The starting design is a 116-residue nanobody (VHH) that sits against the strands and loops of a bacterial YopX protein domain-containing protein. Every complex described here is a model, and every binding outcome is a prediction drawn from such models, not a measurement.

Target sequence: MNTIQYIKDWISNKESFSFFLPDGPQGRPFDKQYLIDGVIENQNGVTIKMSGGIEFEFEGEVQYRDEFCNLIVNGFSVLRYKVNGVVNSEYLEGEFCLNGF

Starting nanobody: QVQLQESGGGLVQPGGSLRLSCAASGDISGIFFVGWYRQSPGKQRELVATISSGGETHHVYSVKGRFTISRENAKNAWYLQMNSLKPEDTGVYYCHAMYYPFHSSWGQGTQVTVSS

Backbone model:
Amino acid sequence: MNTIQYIKDWISNKESFSFFLPDGPQGRPFDKQYLIDGVIENQNGVTIKMSGGIEFEFEGEVQYRDEFCNLIVNGFSVLRYKVNGVVNSEYLEGEFCLNGF
Amino acid sequence: QVQLQESGGGLVQPGGSLRLSCAASGDISGIFFVGWYRQSPGKQRELVATISSGGETHHVYSVKGRFTISRENAKNAWYLQMNSLKPEDTGVYYCHAMYYPFHSSWGQGTQVTVSS
């Protein structure tokens, strides 16, 4: 199973999500819970679409570490956190965490 | 590194109560997510409840209304209050912490036995 398919399967087994950004203390996630509307592969990466206009665009070959209700995503060359189509923040390294139940 | 120590397990009759504690030591400033898991004999470790640094909690369906995860804000400790215990709650209970930069630690577990 490739990395993107693993991420899709991990998401498909859950119904409620939140996230943690690479920023450490300053990048603390919102406590709200979201749905994931889709995982979209493109030529240069993958995009995770959440409810509330939230999107995470990953460029590069992402990797994962499964920590039960937390899926850690790393290895990306760029991560863009977008809200309603606008890039809120951009990360050139580090790790992202998807929390889900 | 973060070290975790569980305590508070024991033998209790059905309908009884226990309070589990998880004490953290080491470099605890980055802890952002804590959970309680349990493992029954012959089964895989399963989620019981979680609490985020923002205070949001999640309880799995089988324990909702009976178990409550909580945090002592002035302390490096987390708790699982377990009420109305049933034999199927028997197992080793583990504390798990996630801390920046996205590391995790497990405690060694505390035994909970619910039996007549």
């Amino acid at each position: 199973m490739n990395t993107i398919q693993y991420i899709k399967d991990w998401i498909s087994n859950k119904e409620s999500f939140s996230f943690f950004l690479p920023d450490g203390p300053q990048g603390r996630p919102f406590d709200k819970q979201y749905l994931i509307d889709g995982v979209i592969e493109n030529q240069n990466g993958v995009t995770i679409k959440m409810s509330g206009g939230i999107e995470f665009e990953f460029e590069g070959e992402v990797q994962y570490r499964d920590e039960f209700c937390n899926l850690i995503v790393n290895g990306f060359s760029v991560l863009r956190y977008k809200v309603n189509g606008v890039v809120n923040s951009e990360y050139l390294e580090g790790e992202f965490c998807l929390n889900g139940f | 590194q973060v070290q975790l120590q569980e305590s508070g397990g024991g033998l209790v009759q059905p309908g009884g109560s226990l309070r589990l504690s998880c004490a953290a030591s080491g470099d605890i400033s980055g802890i952002f997510f804590v959970g309680w898991y349990r493992q029954s004999p012959g089964k895989q470790r399963e989620l019981v409840a979680t609490i985020s640094s923002g205070g949001e909690t999640h309880h799995v369906y089988s324990v909702k209304g009976r178990f409550t995860i909580s945090r002592e804000n002035a302390k490096n400790a987390w708790y699982l209050q377990m009420n109305s215990l049933k034999p199927e709650d028997t197992g080793v209970y583990y504390c798990h912490a996630m801390y920046y930069p996205f590391h995790s630690s497990w405690g060694q577990g505390t035994q909970v036995t619910v039996s007549s």

Residues are numbered sequentially along each chain, not by an antibody scheme. In the binder's CDR3 loop, Phe102 lies against target Phe20, Ile72, Glu95 and Cys97, Tyr100 meets target Gly24, and Ser104 hydrogen-bonds to target Glu67. CDR1 rests Phe32 and Phe33 on the target, while Ser52 and Ser53 of CDR2 hydrogen-bond to target Asp31 and Arg28, respectively. Framework residues Tyr37 and Trp106 lean on target Phe68. Each trial mutates the incumbent, the best design so far.

## Trial 1: Pro101→Thr

Binder Pro101, in CDR3, only grazes target Glu95. The prediction for Pro101→Thr is strongly affinity-reducing. The variant has no reliable placement, so contacts cannot explain the loss. Proline restricts the backbone and may matter here for loop shape.

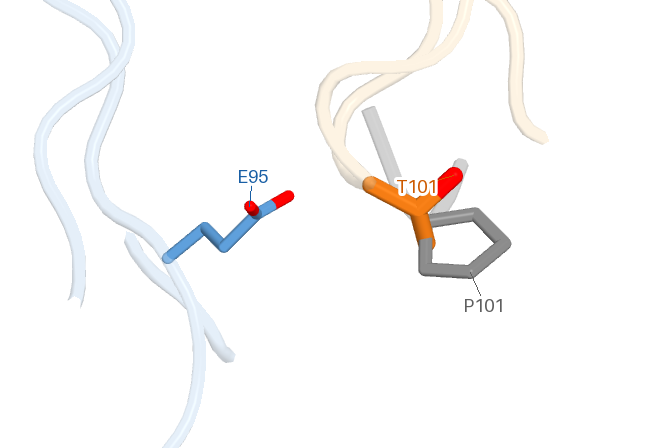
Pro101→Thr laid onto the incumbent's pose near target Glu95, with the old side chain gray, the new one orange and target residues blue. Throughout, dashed lines are the polar contacts of just the one model drawn; a bond that most other predictions lack is treated as absent in the text.

## Trial 2: Glu56→Asn

Binder Glu56, in CDR2, brushes target Asp31. With Glu56→Asn, the predicted association seems to hold, and the incumbent stays. The neutral asparagine settles against that aspartate, but removing the binder's negative charge is apparently not enough to help.

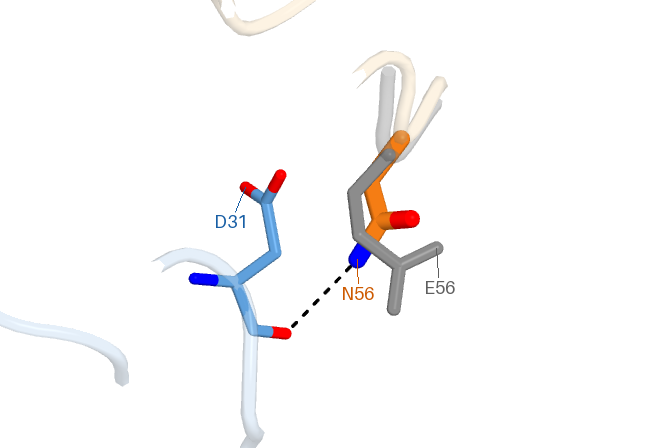
Glu56→Asn beside target Asp31.

## Trial 3: Tyr100→Ile

Binder Tyr100 rests on Gly24 in a target loop. Tyr100→Ile sends predicted binding far below the incumbent's. No dependable pose emerges. A flat ring can lie close against a glycine, an arrangement that branched isoleucine probably cannot copy.

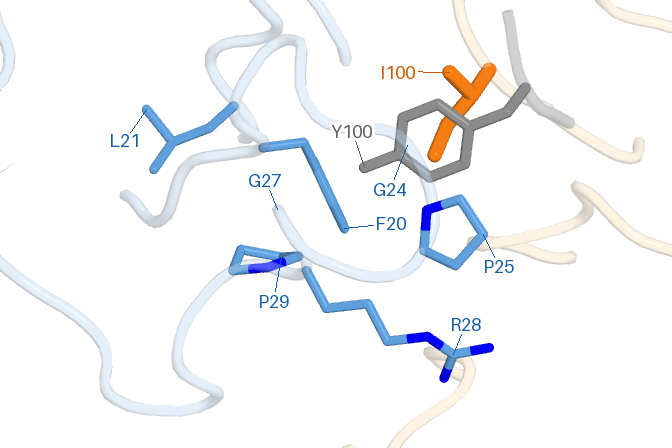
Tyr100→Ile laid onto the incumbent's pose near target Leu21, Gly24 and Pro25.

## Trial 4: Pro101→Met

Pro101→Met puts a long, flexible side chain where the binder skims target Glu95. Relative to the incumbent, it makes a much poorer predicted binder, with no settled pose. Since both polar and hydrophobic replacements lose, proline's backbone constraint is the likely missing feature.

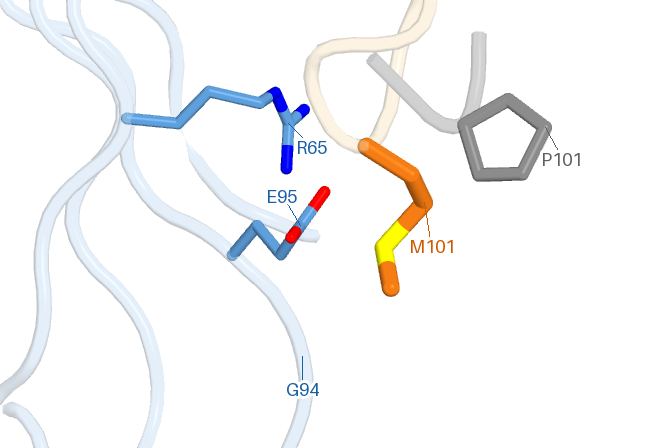
Pro101→Met laid onto the incumbent's pose near target Arg65, Gly94 and Glu95.

## Trial 5: CDR2 and position 102

This trial combines Thr50→Met, Ser52→Ala, Gly54→Pro and Phe102→Met. Binder Thr50 touches target Phe101, Ser52 hydrogen-bonds to target Asp31, Gly54 grazes that aspartate, and Phe102 covers the patch around target Phe20 and Ile72. Compared with the incumbent, the variant's predicted binding is judged better, and all four mutations carry forward.

Binder Met50 reaches target Asn99 as well as Phe101. Binder Ala52 gives up the hydrogen bond, while Pro54 lies against target Phe30 and Asp31. Binder Met102 keeps the phenylalanine's contacts, including a backbone hydrogen bond to target Arg65, and adds target Phe96. The framework adjusts too: Arg45 meets target Phe68, and Leu47 trades target Phe101 for Cys69. Better nonpolar packing plausibly outweighs the lost bond, though no single mutation can take the credit.

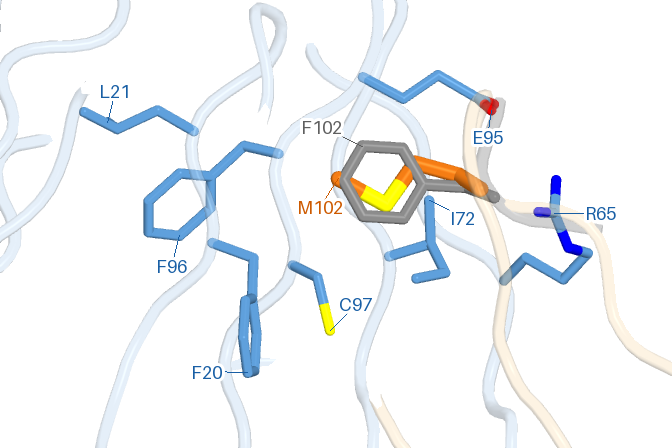
Phe102→Met among target Phe20, Arg65, Ile72, Glu95, Phe96 and Cys97.

## Trial 6: Positions 32, 33, 56 and 100

The mutations are Phe32→Asp, Phe33→Gly, Glu56→Ser and Tyr100→Glu. In the incumbent, Phe32 touches target Phe20 and Cys97, Phe33 touches target Cys69 and Asn70, and Glu56 sits near target Asp31. Binder Tyr100 now hydrogen-bonds to the backbone of target Leu21 and lies on target Gly24 and Pro25.

The set is predicted to be strongly affinity-reducing, and the variant cannot be placed with confidence. Replacing three aromatic rings with acids and a glycine probably strips away much of the packing surface.

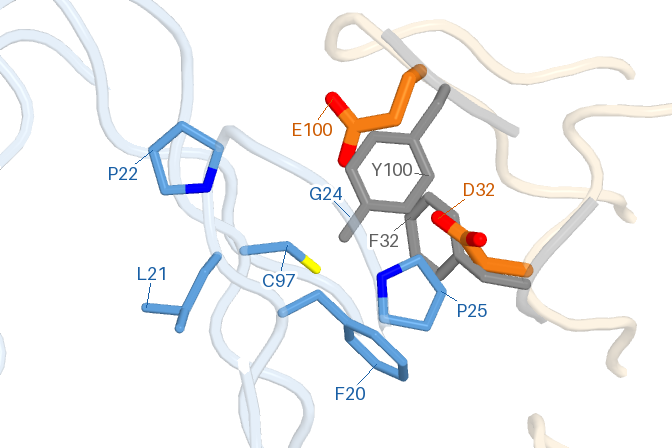
Tyr100→Glu and Phe32→Asp laid onto the incumbent's pose near target Phe20, Leu21, Gly24 and Cys97.

## Trial 7: Met50→Ile

Binder Met50 spans target Asn99 and Phe101. With Met50→Ile, the modelled association seems to deteriorate sharply. Isoleucine retains only target Phe101, while binder Phe33 picks up target Asn99. This small rearrangement hardly explains so large a loss, although a shorter chain branched near the backbone may fit less well.

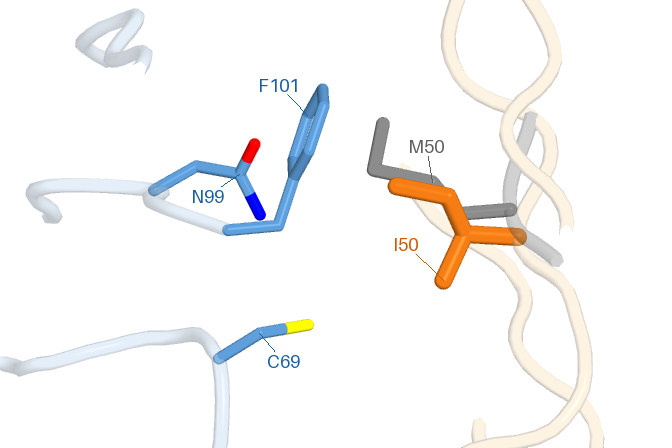
Met50→Ile near target Cys69, Asn99 and Phe101.

## Trial 8: Tyr100→Met

Tyr100→Met removes the binder ring that lies on target Gly24 and Pro25, along with its hydroxyl. Predicted binding is far down against the incumbent. Methionine touches target Asp23 and Gly24 but lacks tyrosine's hydrogen bond to target Leu21. Binder Phe33, Pro54 and Met102 also lose contacts, suggesting that tyrosine helps seat the wider interface.

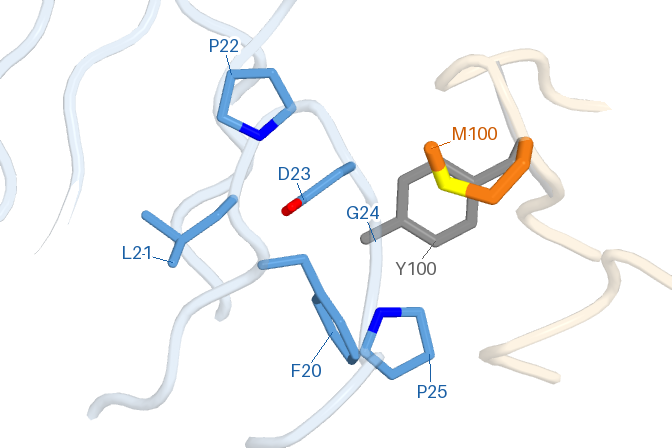
Tyr100→Met beside the target stretch from Phe20 to Pro25.

## Trial 9: Positions 32, 33, 56 and 104

Phe32→Tyr and Phe33→Leu alter the CDR1 rings on target Phe20, Cys97, Cys69 and Asn70. Alongside them, Glu56→Ser removes the charge near target Asp31, and Ser104→Thr changes the partner of target Glu67. Together they make a poorer predicted binder than the incumbent.

Binder Tyr32 touches target Phe20 and Pro25, and Thr104 keeps the bond to target Glu67. Binder Leu33, Met50, Ala52 and Ser56 all meet target Phe30, while Tyr100 loses its bond to target Leu21. The new packing seems not to repay what it displaces.

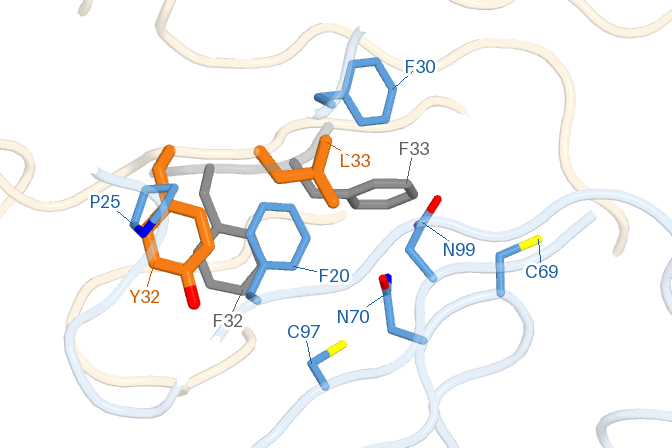
Phe33→Leu and Phe32→Tyr among target Phe20, Pro25, Phe30, Cys69 and Asn70.

## Trial 10: Glu56→His

Binder Glu56 still holds a negative charge close to that of target Asp31. The Glu56→His variant is judged better in predicted binding and becomes the incumbent. Histidine makes a backbone hydrogen bond to the aspartate and touches target Gln33 and Phe101. Relief of repulsion may help, but asparagine brought no gain in the starting design, so the added contacts probably matter too.

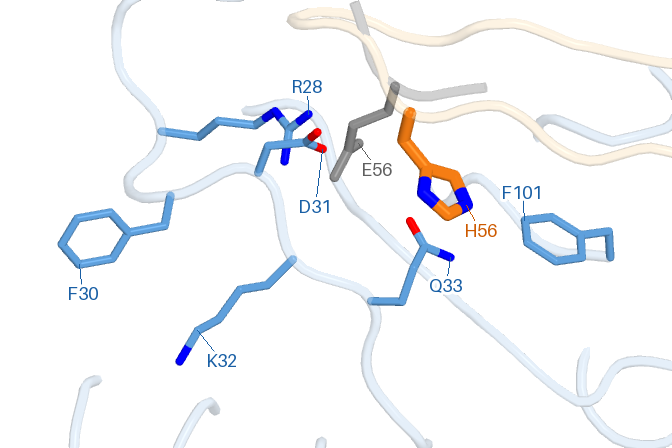
Glu56→His near target Asp31, Gln33 and Phe101.

## Trial 11: Ser53→Tyr

Binder Ser53 now makes only glancing contact with target Phe20, Pro25 and Arg28. Ser53→Tyr is predicted to be affinity-enhancing and carries forward. Tyrosine lies against target Pro25 and Phe30 and forms a backbone hydrogen bond to target Arg28. Aromatic rings pair well with proline and phenylalanine, so it likely covers nonpolar surface beyond serine's reach.

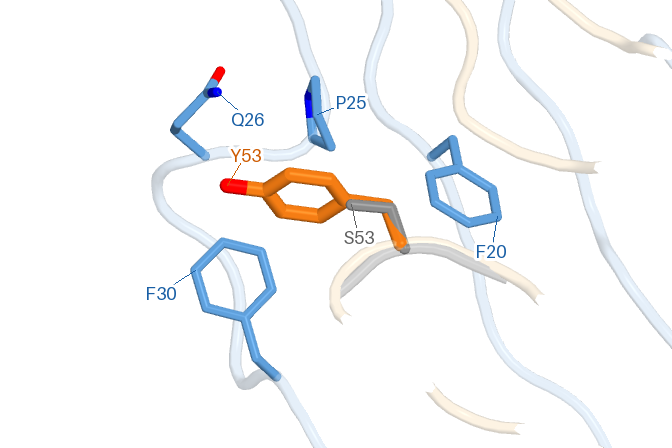
Ser53→Tyr among target Phe20, Pro25, Gln26 and Phe30.

## Trial 12: Positions 33, 50, 100 and 104

The mutations are Phe33→Val, Met50→Phe, Tyr100→Phe and Ser104→Asp. Binder Phe33 touches target Cys69 and Asn70, and Met50 touches target Phe101. Binder Tyr100 now hydrogen-bonds to the backbone of target Leu21 and Gly24, and Ser104 to target Glu67.

With these changes, the predicted association seems to deteriorate greatly, leaving no trustworthy pose. Losing the tyrosine hydroxyl and placing an acid beside target Glu67 are both plausible causes, but neither is isolated.

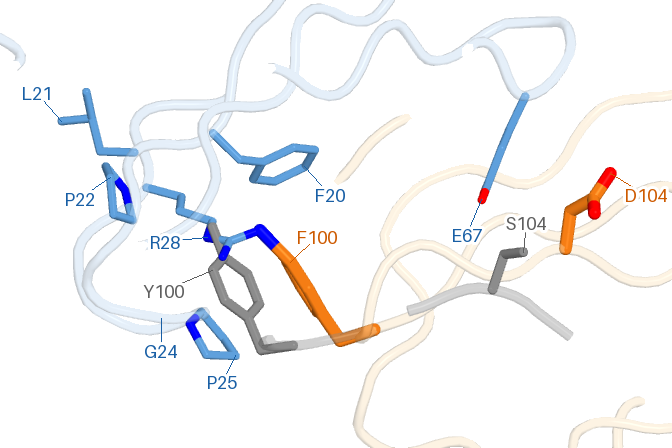
Tyr100→Phe and Ser104→Asp with target Leu21, Gly24, Pro25 and Glu67.

## Trial 13: Positions 52, 53, 54 and 102

Ala52→Ser, Tyr53→Ser, Pro54→Gly and Met102→Phe restore four starting residues. Binder Ala52 grazes target Phe20, Tyr53 and Pro54 share target Phe30, and Met102 covers the patch around target Ile72. Predicted binding falls far below the incumbent's.

Binder Ser52 and Gly54 hydrogen-bond to target Asp31, but Ser53 has no stable partner and Phe102 misses target Phe96. CDR1 contacts also shift. As in trial 5, nonpolar packing appears to be worth more here than these polar bonds.

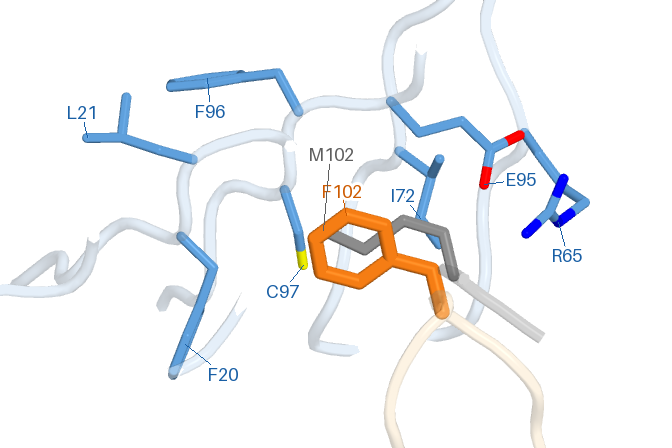
Met102→Phe among target Phe20, Ile72, Glu95, Phe96 and Cys97.

## Trial 14: Met102→Arg

Binder Met102 contacts target Phe20, Ile72, Glu95, Phe96 and Cys97. Relative to the incumbent, Met102→Arg makes a far poorer predicted binder. Arginine keeps only target Glu95 and loses the backbone bond to target Arg65. Its charged tip probably cannot be buried in this largely hydrophobic patch.

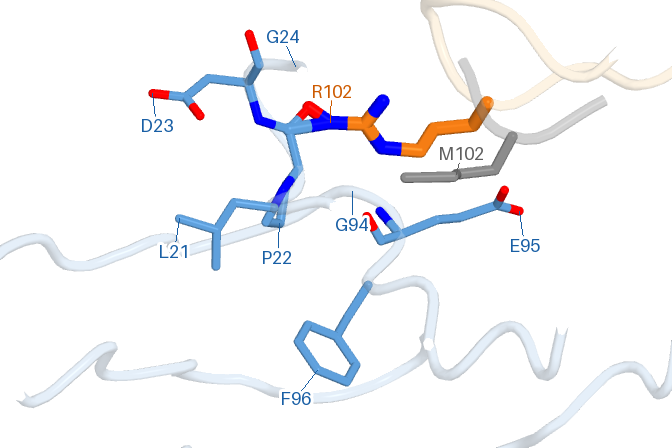
Met102→Arg near target Asp23, Gly94, Glu95 and Phe96.

## Trial 15: Positions 53, 58, 100 and 104

Tyr53→Leu, His58→Arg, Tyr100→Arg and Ser104→Leu come together. Both binder tyrosines touch target Pro25, His58 rests on target Phe101, and Ser104 bonds to target Glu67. The variant's computed binding is judged far worse. With no reliable pose the cause is uncertain, though the loss of ring packing and hydrogen-bonding hydroxyls probably contributes.

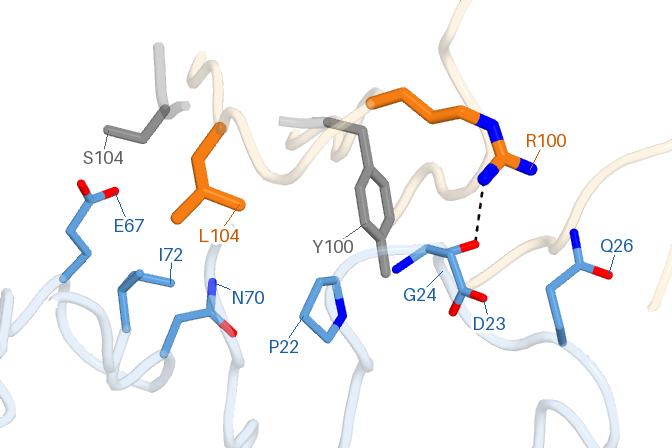
Tyr100→Arg and Ser104→Leu with target Pro22, Asp23, Gly24 and Glu67.

## Trial 16: Ser104→Thr

Ser104→Thr adds a methyl group to the binder residue that hydrogen-bonds to target Glu67. The prediction is affinity-reducing. Threonine touches the glutamate without the bond, binder His96 loses contact with it, and binder Phe32 leaves target Cys97. The bond survived in trial 9, which also lost ground, so crowding by the methyl may matter as well as bonding.

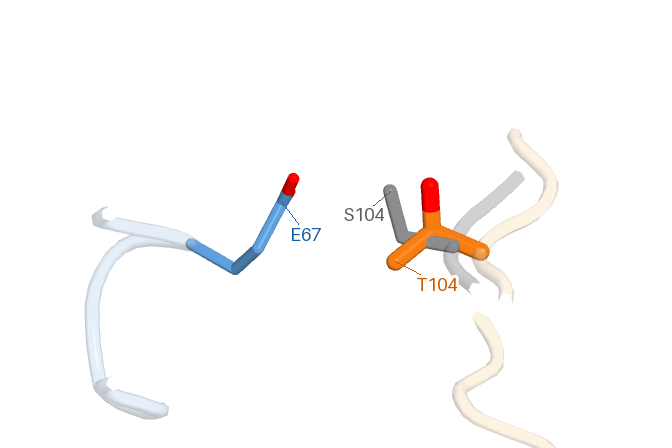
Ser104→Thr beside target Glu67.

## Trial 17: Positions 53, 56, 102 and 104

The mutations are Tyr53→Ser, His56→Asp, Met102→Phe and Ser104→His. Binder Tyr53 covers target Pro25 and Phe30, His56 now touches only target Gln33, Met102 occupies the hydrophobic patch, and Ser104 bonds to target Glu67. The modelled association seems to deteriorate severely, and no clear pose results. Lost packing and the return of an acid near target Asp31 may both contribute.

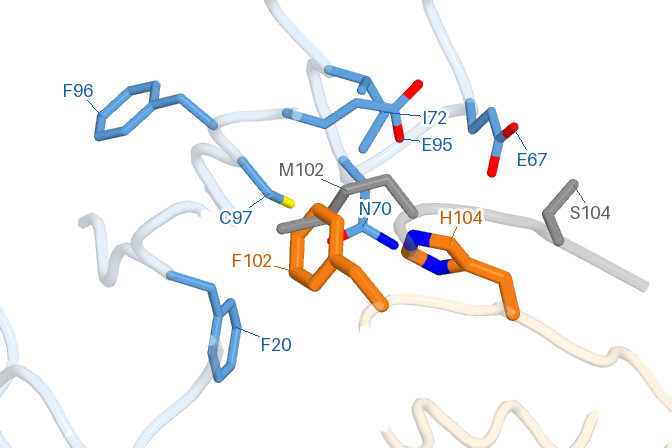
Met102→Phe and Ser104→His among target Phe20, Glu67, Ile72 and Cys97.

## Trial 18: Positions 50, 56, 58 and 98

This trial joins Met50→Thr, His56→Asp, His58→Leu and Met98→Phe. Binder Met50 and His58 share target Phe101, His56 meets target Gln33, and Met98 lies across target Glu67, Asn70 and Ile72. Predicted binding drops steeply against the incumbent. No pose is firm enough to show why, but a rigid ring may fit poorly where flexible methionine follows the target's strands.

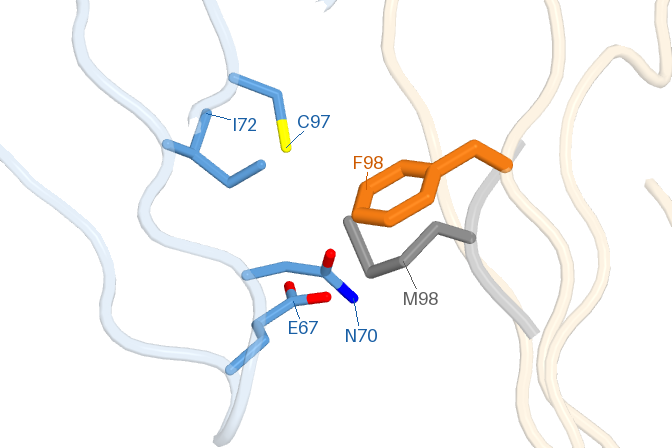
Met98→Phe near target Glu67, Asn70, Ile72 and Cys97.

## Trial 19: Tyr100→Val

Binder Tyr100 lies along target Leu21, Pro22, Gly24 and Pro25. Relative to the incumbent, Tyr100→Val makes a much poorer predicted binder. Valine merely brushes target Gly24 and Pro25, and binder Phe32, His96 and Met98 lose contacts. Like isoleucine and methionine, it lacks the ring and hydroxyl that seem to suit this loop.

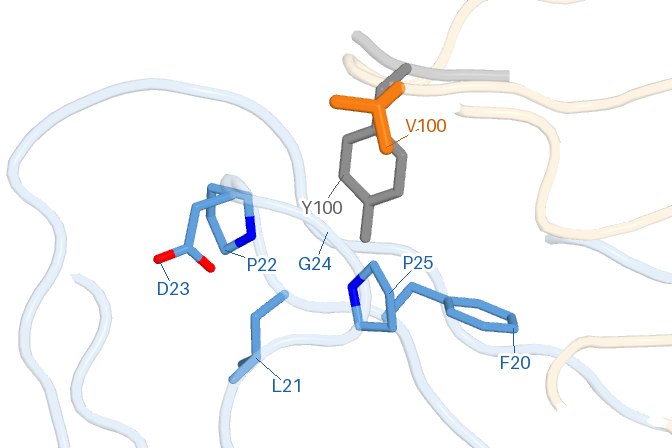
Tyr100→Val beside the target stretch from Phe20 to Pro25.

## The final design

The best design is the incumbent from trial 11, predicted to bind far better than the start. It carries Thr50→Met, Ser52→Ala, Ser53→Tyr, Gly54→Pro, Glu56→His and Phe102→Met.

Final sequence: QVQLQESGGGLVQPGGSLRLSCAASGDISGIFFVGWYRQSPGKQRELVAMIAYPGHTHHVYSVKGRFTISRENAKNAWYLQMNSLKPEDTGVYYCHAMYYPMHSSWGQGTQVTVSS

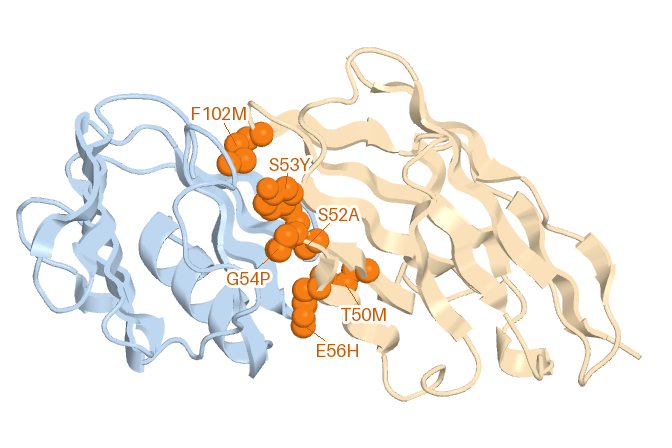
The final complex, with the target pale blue, the binder pale orange and side chains that differ from the start as orange spheres.

In the binder's CDR3, the predictions favor tyrosine at 100 to lie on the target's Leu21 to Pro25 loop and bond to its backbone, and proline at 101, probably for shape. They favor a hydrophobic residue such as methionine at 102 for the patch around target Phe20 and Ile72, and a small serine at 104 facing target Glu67.

In CDR2, they favor unbranched methionine at 50 against target Phe101, tyrosine at 53 on target Pro25 and Phe30, and histidine at 56 near target Gln33. Binder Phe32, Phe33, Pro54, His58 and Met98 add packing, as do the framework residues around target Phe68, though none is tested alone.

The predictions disfavor aliphatic replacements at binder position 100, arginine at 102, and branching near the backbone at 50 or 104. More tentatively, since the evidence comes from combined mutations, they disfavor removing the CDR1 rings or placing acids beside target Asp31 and Glu67.